# Nanobody variants against cobalamin biosynthesis protein CbiG

Target, CbiG from Tritonibacter multivorans: MICAGLGLNSAVTADELAELLAQAPQRPEQIAILRSKQTVQGFTAFASLCPIKVIALDETEIVGEQVLTHSERVFARFGTGSVAEALALVAARLSTEPPAQAQLLGPRLISSSGHATLALAATTPAETQT

Starting nanobody (the binder), numbered sequentially along its chain: QVQLVESGGGLAKPGGSLRLSCVATGTLFKIVDMGWYRQAPGKDRELVAEISEDGSTKYADSVKGRFTISRDDAKNAVYLQMSDLKSEDTAVYYCNITEERRLSGRLVTYLYWGQGTRVTVSS

Predicted complex (target, then binder):
């Protein structure tokens, strides 16, 4: 299962999110955002037309996530080096019951305006667990 | 799978009224928030009204006193009563419903959106 994490600010547009998703090297099966961002105008416009399932996670769910990007500003605010990368990992682990192991498919992508970031994570293949 | 179906849109005169309905099909476990958004051509999408699980409501300033949101959890439905309609209320109206689930001890919120219903206010 491939999951995306989406970081964004209040200035993001729906077109930017669609373009950023189109740049992803693989199509995610699920997209995660922070619950605090679910009402951002650009996101709500994007999400209402998006065929991919969207989930929201509380900020506490990403604290301490080991990610590839080490932004000091993001770490001070959210307890992780990258919101998008952390969301992708958590969403991928929760995509199964019981939770699977997950790994990032790369560092986050950044939209041309800088208002949005996207990261992908995948579950570890099942044969490695049993 | 869960799908949201809006209805009740159409043509209205200024000062008129419309009632929008949104019903979720499929199985939902715990509905938390329900709301209405709108988008006029060439404009940004905006929150119109939201109603929480406890019945608390929020409204955009532009619609306060004219629009009323309500919910019926037995029917998985949210409603928007629109009164004193104005030309600036012309838009496509979208409902959303949020569902809370607990997965492996974590709270996860699922977001569902309708396809929209058009409201046109013109003389």

All structures and binding outcomes below are computed predictions, not experimental measurements.

## CDR3 along the target strand

In the R106K+V108Y variant, predicted recognition of the target is far poorer than in the parent sequence, the best design so far. In the parent's CDR3 loop, R106 forms a salt bridge with target E61, and V108 rests on target I55 and L57. The variant has no reliable modelled pose. Tyrosine may be too bulky for valine's site, but the two effects cannot be separated.

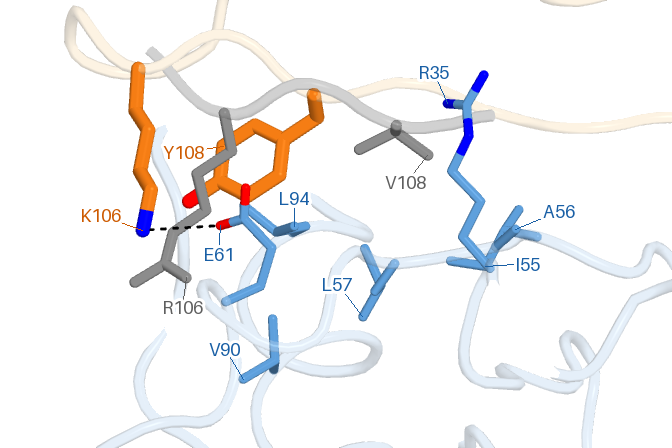
R106K+V108Y near target I55, L57 and E61, with old side chains in gray, new ones in orange and target residues in blue. Throughout, dashed lines are the polar contacts of just the one model drawn; the text goes by what most predictions agree on, which may be fewer bonds.

Bearing Y110I+L111I, the binder is predicted to bind much less strongly. Parent Y110 lies against target K53 and I55, while L111 pairs its backbone with target V54. The variant cannot be placed with confidence. Isoleucine generally suits strands, so side-chain shape is a likelier problem than backbone preference.

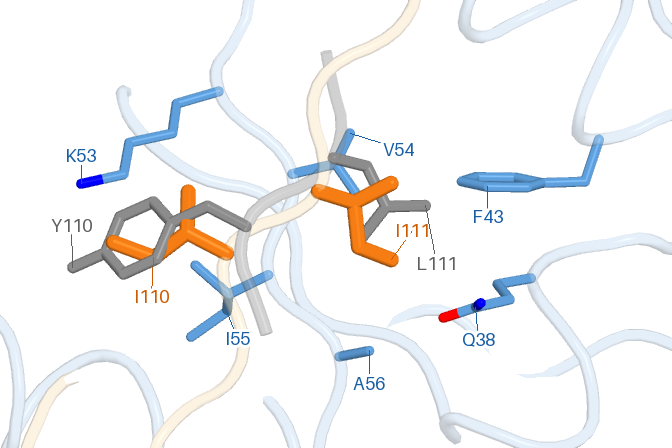
Y110I+L111I beside target Q38, K53, V54 and I55.

The S104D+V108N+L111Y variant is expected to bind far less tightly than the parent sequence. No dependable complex emerges. The replacements put a negative charge where S104 hydrogen-bonds to target E97, a polar amide on hydrophobic I55 and L57, and a large ring near target Q38. Any of these could contribute.

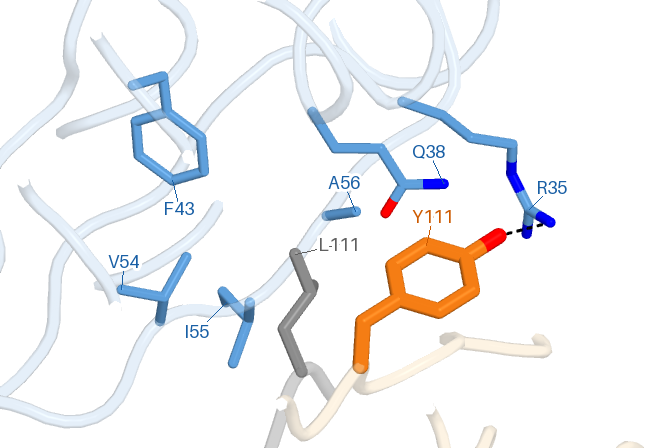
L111Y with target Q38, F43 and V54.

For S104D+Y110F, the prediction is, in a word, better. D104 loses the hydrogen bond to target E97 but still touches P99. F110 keeps contact with target I55 but not K53, and binder R106 now reaches target V90. The tyrosine hydroxyl appears dispensable, although the contacts do not clearly explain the gain. Both replacements enter the parent sequence.

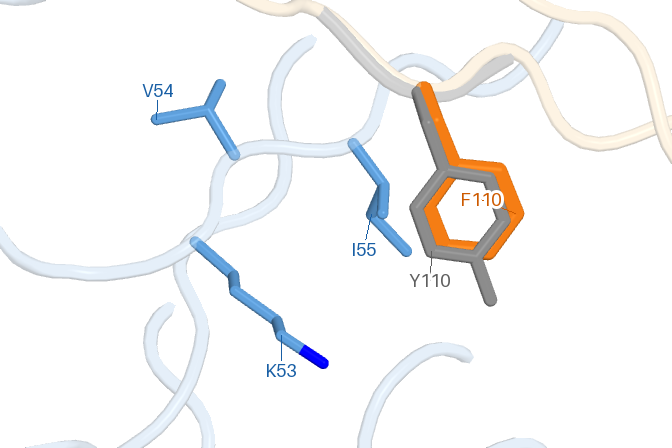
Y110F beside target K53, V54 and I55.

## CDR3 near target R35 and E61

With L107F+V108I, predicted binding is greatly diminished. In the parent, the L107 backbone hydrogen-bonds to target R35, and V108 sits on target I55 and L57. Both replacements stay hydrophobic but add volume, and no convincing pose results, which suggests limited room here.

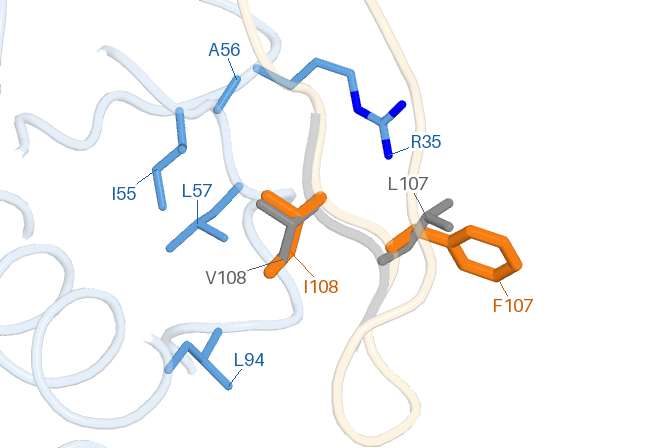
L107F+V108I near target R35, I55 and L57.

In the L103S+L107W variant, modelled recognition is much poorer than in the parent sequence. Parent L103 only grazes target L94, and L107 bonds through its backbone, so direct side-chain contacts explain little. The variant has no reliable pose, perhaps because these residues help shape the loop.

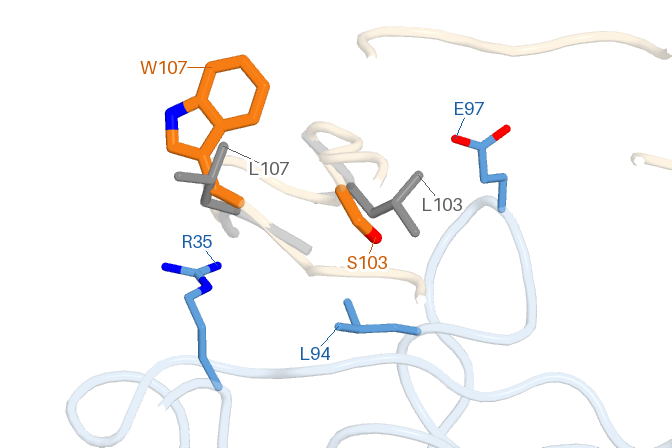
L103S+L107W laid onto the parent's pose, with target R35, L94 and E97.

Carrying R106Y+L107I, the binder has about the same predicted binding strength. Y106 gives up the salt bridge to target E61 but still lies against E61, V90 and L94. It also hydrogen-bonds to target R93, whose charge could repel the former arginine. The I107 backbone bonds to target R35 and E61, while a few contacts elsewhere lapse. The salt bridge thus seems replaceable, but the parent sequence is retained.

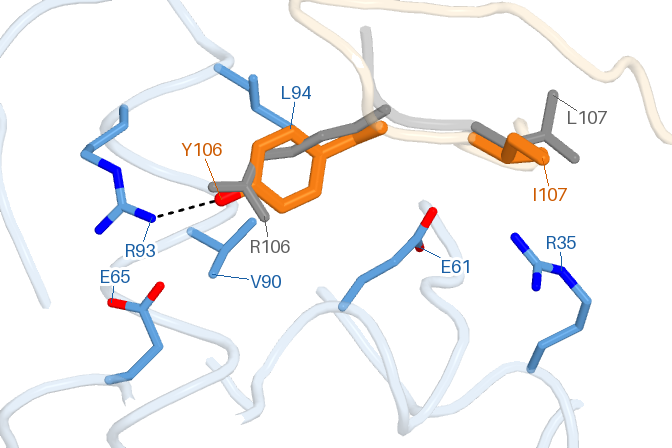
R106Y+L107I among target R35, E61, R93 and L94.

The R106E+L111V variant is expected to bind far less tightly, and it cannot be positioned reliably. Glutamate would face the like charge of target E61. Valine shortens a side chain that covers target V54, I55 and A56 in the parent, so repulsion and lost packing are both plausible.

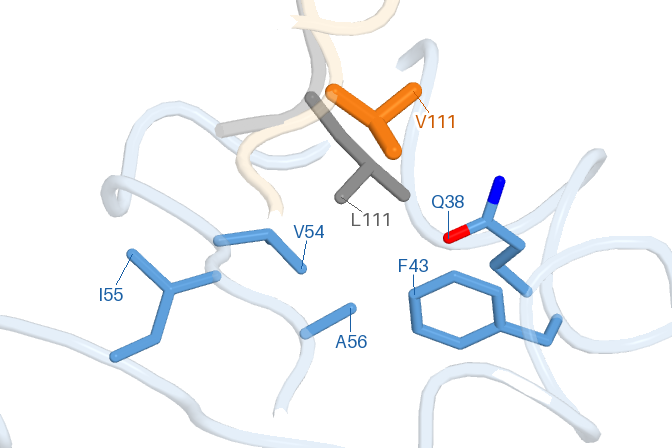
L111V laid onto the parent's pose, with target V54, I55 and A56.

The computed verdict on L107F+F110R+L111G is worse, and the binder adopts a different pose. F107 makes no lasting target contact, and R110 moves from target I55 to L57 and L94. G111 pairs its backbone with target A56 instead of V54. This shift suggests that hydrophobic side chains at 110 and 111 help hold the strands in register.

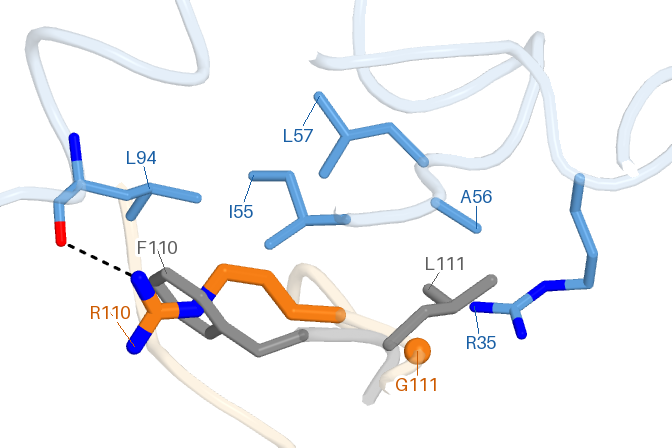
F110R+L111G near target I55, A56, L57 and L94, with the parent binder laid onto the new pose.

## CDR3 between target R35 and the T96–P99 loop

With D104R+R106Y+T109Y, predicted binding is greatly enhanced. R104 forms a salt bridge with target E97, which aspartate could not, and hydrogen-bonds to the target backbone at L94 and T96. Y106 rests on target E61, V90 and L94. Y109 trades threonine's hydrogen bond to target R35 for packing against it, while keeping the backbone pairing with A56.

Elsewhere, binder D33 in CDR1 gains a salt bridge to R35, and binder T98 a hydrogen bond to target Q38. Since R106Y was earlier part of a neutral variant, the gain may come mainly from 104 or 109, though neither is isolated. All three replacements are carried forward.

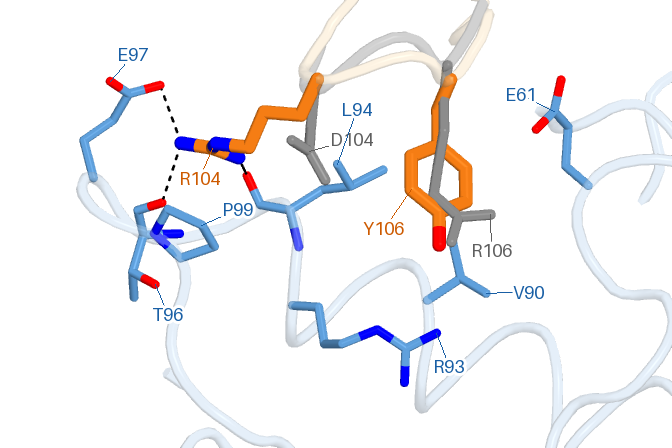
D104R+R106Y with target E61, V90, L94, T96 and E97.

In the R104Y+Y106V variant, predicted recognition improves over the parent sequence. Y104 loses arginine's salt bridge and hydrogen bonds, and instead lies along target E97, P98 and P99. The smaller V106 keeps target E61 and L94 but leaves V90. Aromatic rings often pack well against proline, which may offset the lost polar bonds. This variant becomes the parent sequence.

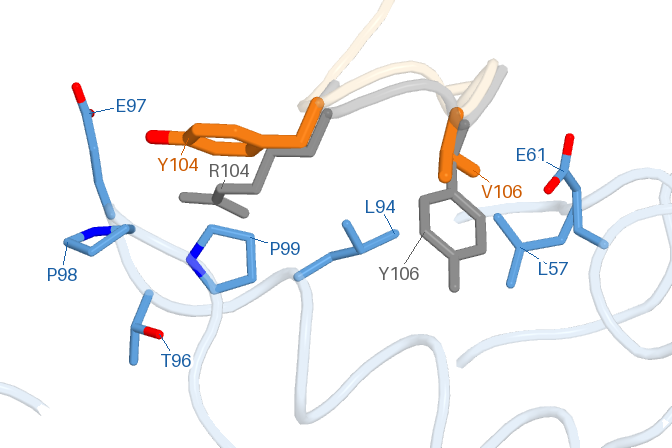
R104Y+Y106V near target E61, L94 and E97–P99.

Bearing Y104N+Y109F, the binder is predicted to bind with essentially unchanged strength. N104 covers less of the target loop, but touches P99 and hydrogen-bonds to the T96 backbone, a possible compensation. F109 reproduces tyrosine's contacts with target R35 and A56, suggesting that the hydroxyl contributes little. The parent sequence stays.

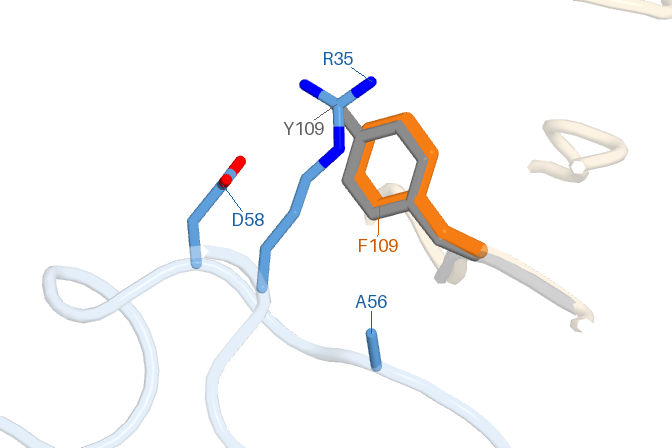
Y109F beside target R35, A56 and D58.

## The target strand and its flanks

The L107Y+F110T+L111W variant is expected to bind far less tightly than the parent sequence. Y107, like leucine, only brushes the target, and T110 loses most of phenylalanine's contact with target K53 and I55. W111 hydrogen-bonds to target Q38 and reaches T44, but loses the backbone pairing with V54. Contacts of binder framework residues D44 and R45 also rearrange. The new interactions apparently fail to compensate for a loosened strand.

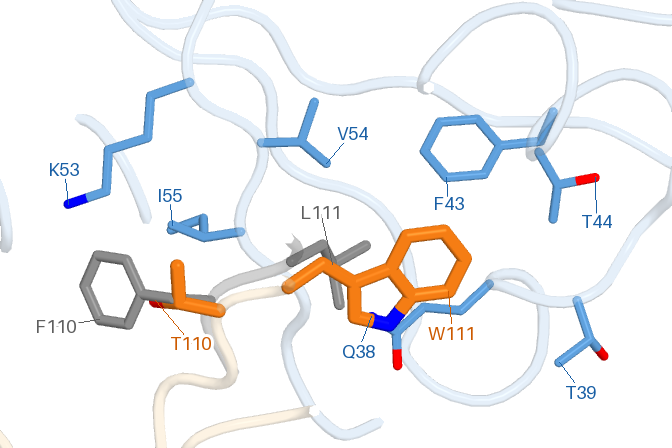
F110T+L111W with target Q38, F43, T44 and K53–I55.

For Y104T+V108G, the prediction is much worse. T104 retains only P99 on the target loop, and G108 scarcely reaches target I55 and L57. Because the smaller asparagine was tolerated at 104 in an earlier variant, the missing valine side chain is the likelier cause. Glycine may also make the strand too flexible.

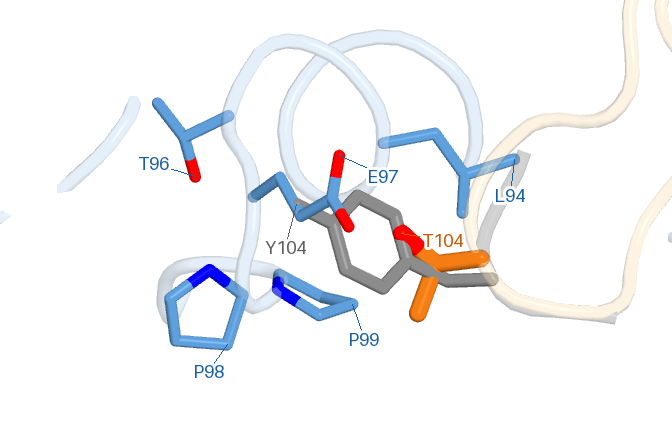
Y104T beside target T96, E97, P98 and P99.

With D33N+L107V+Y109I, predicted binding is diminished. Neutral N33 loses the salt bridge to target R35, and the bond from binder T98 to target Q38 also disappears. V107 remains peripheral, and I109 keeps tyrosine's contacts with R35 and A56. The lost polar links offer the simplest explanation, although removing the ring may also matter.

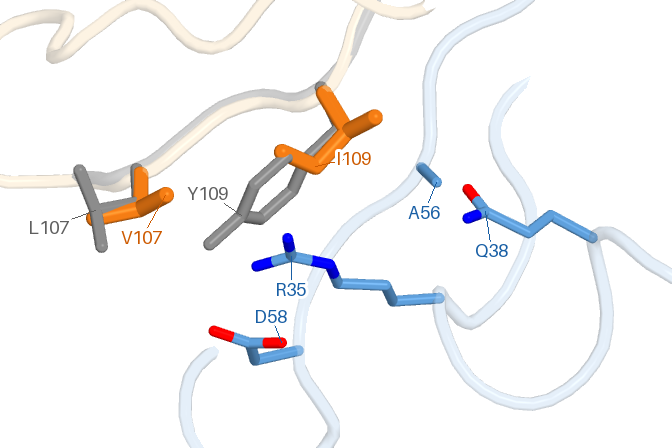
L107V+Y109I near target R35, Q38, A56 and D58.

In the Y104H+Y109K+F110V variant, modelled recognition is far poorer than in the parent sequence. H104 keeps the loop contacts and adds hydrogen bonds to target T96 and E97. However, K109 brings a positive charge beside target R35, and V110 no longer reaches target I55. Binder D33 and T98 also lose their bonds to R35 and Q38. The damage therefore probably arises at 109 or 110.

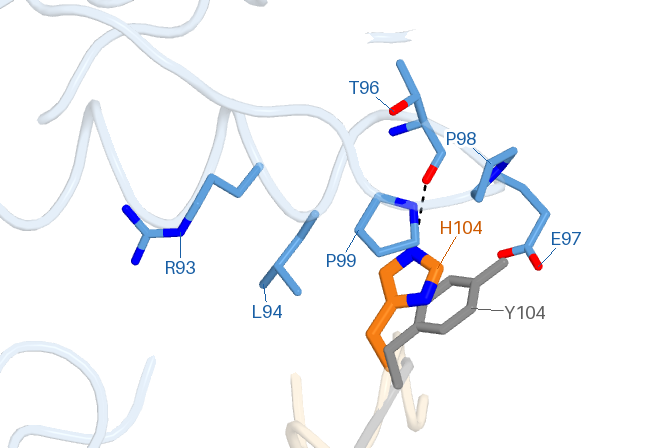
Y104H with target L94 and T96–P99.

Carrying V106I+V108L, the binder is predicted to bind less strongly. I106 touches target E61 and L94 just as valine does. L108 keeps target L57 but exchanges I55 for L94, suggesting that the longer side chain fits the strand less well. Neither replacement is kept.

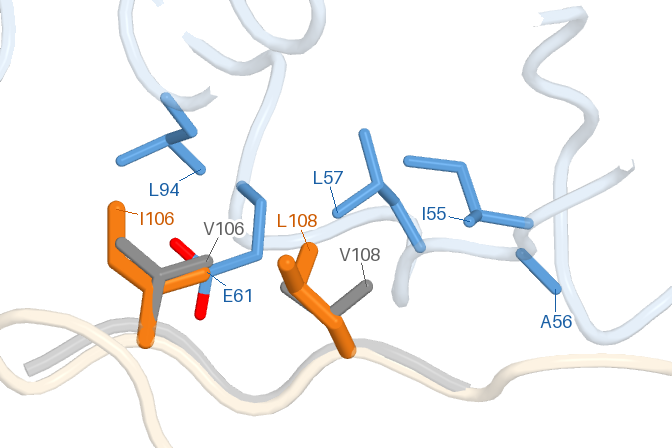
V106I+V108L among target I55, L57, E61 and L94.

## The interface as a whole

The best design overall is the one produced by R104Y+Y106V. It differs from the start by S104Y+R106V+T109Y+Y110F and has a confidently modelled interface, with far better predicted binding.

Final sequence: QVQLVESGGGLAKPGGSLRLSCVATGTLFKIVDMGWYRQAPGKDRELVAEISEDGSTKYADSVKGRFTISRDDAKNAVYLQMSDLKSEDTAVYYCNITEERRLYGVLVYFLYWGQGTRVTVSS

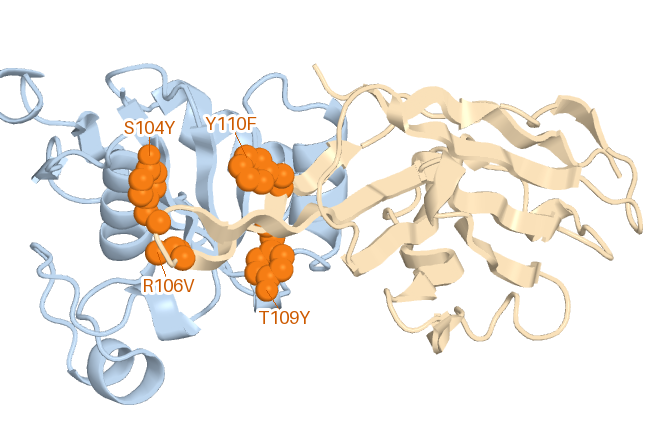
The final complex, with the target in pale blue, the binder in pale orange and side chains that differ from the start as orange spheres.

The predictions favor a CDR3 that runs along target V54–L57, with backbone pairing from binder 109 to A56 and from 111 to V54. They favor valine at 108, phenylalanine at 110 and leucine at 111 for packing against the strand and its surroundings. Every variant that changes 108 or 111, or removes the ring at 110, fares worse, although each carries other replacements too.

Beside target R35, the models favor an aromatic residue at binder 109 and aspartate at 33, with binder T98 bonding to nearby Q38. Binder 104 is more tolerant: tyrosine against target E97–P99 appears in the best design, and asparagine in a comparable one. At binder 106, valine suffices against target E61 and L94, without a salt bridge. Binder framework residues Y37, D44, R45 and W113 complete the interface on the target helix spanning Q41–S48.

The predictions argue against aromatic bulk at binder 107, a negative charge facing target E61, a positive charge beside target R35, and extra hydrogen bonds gained at the expense of strand pairing or packing.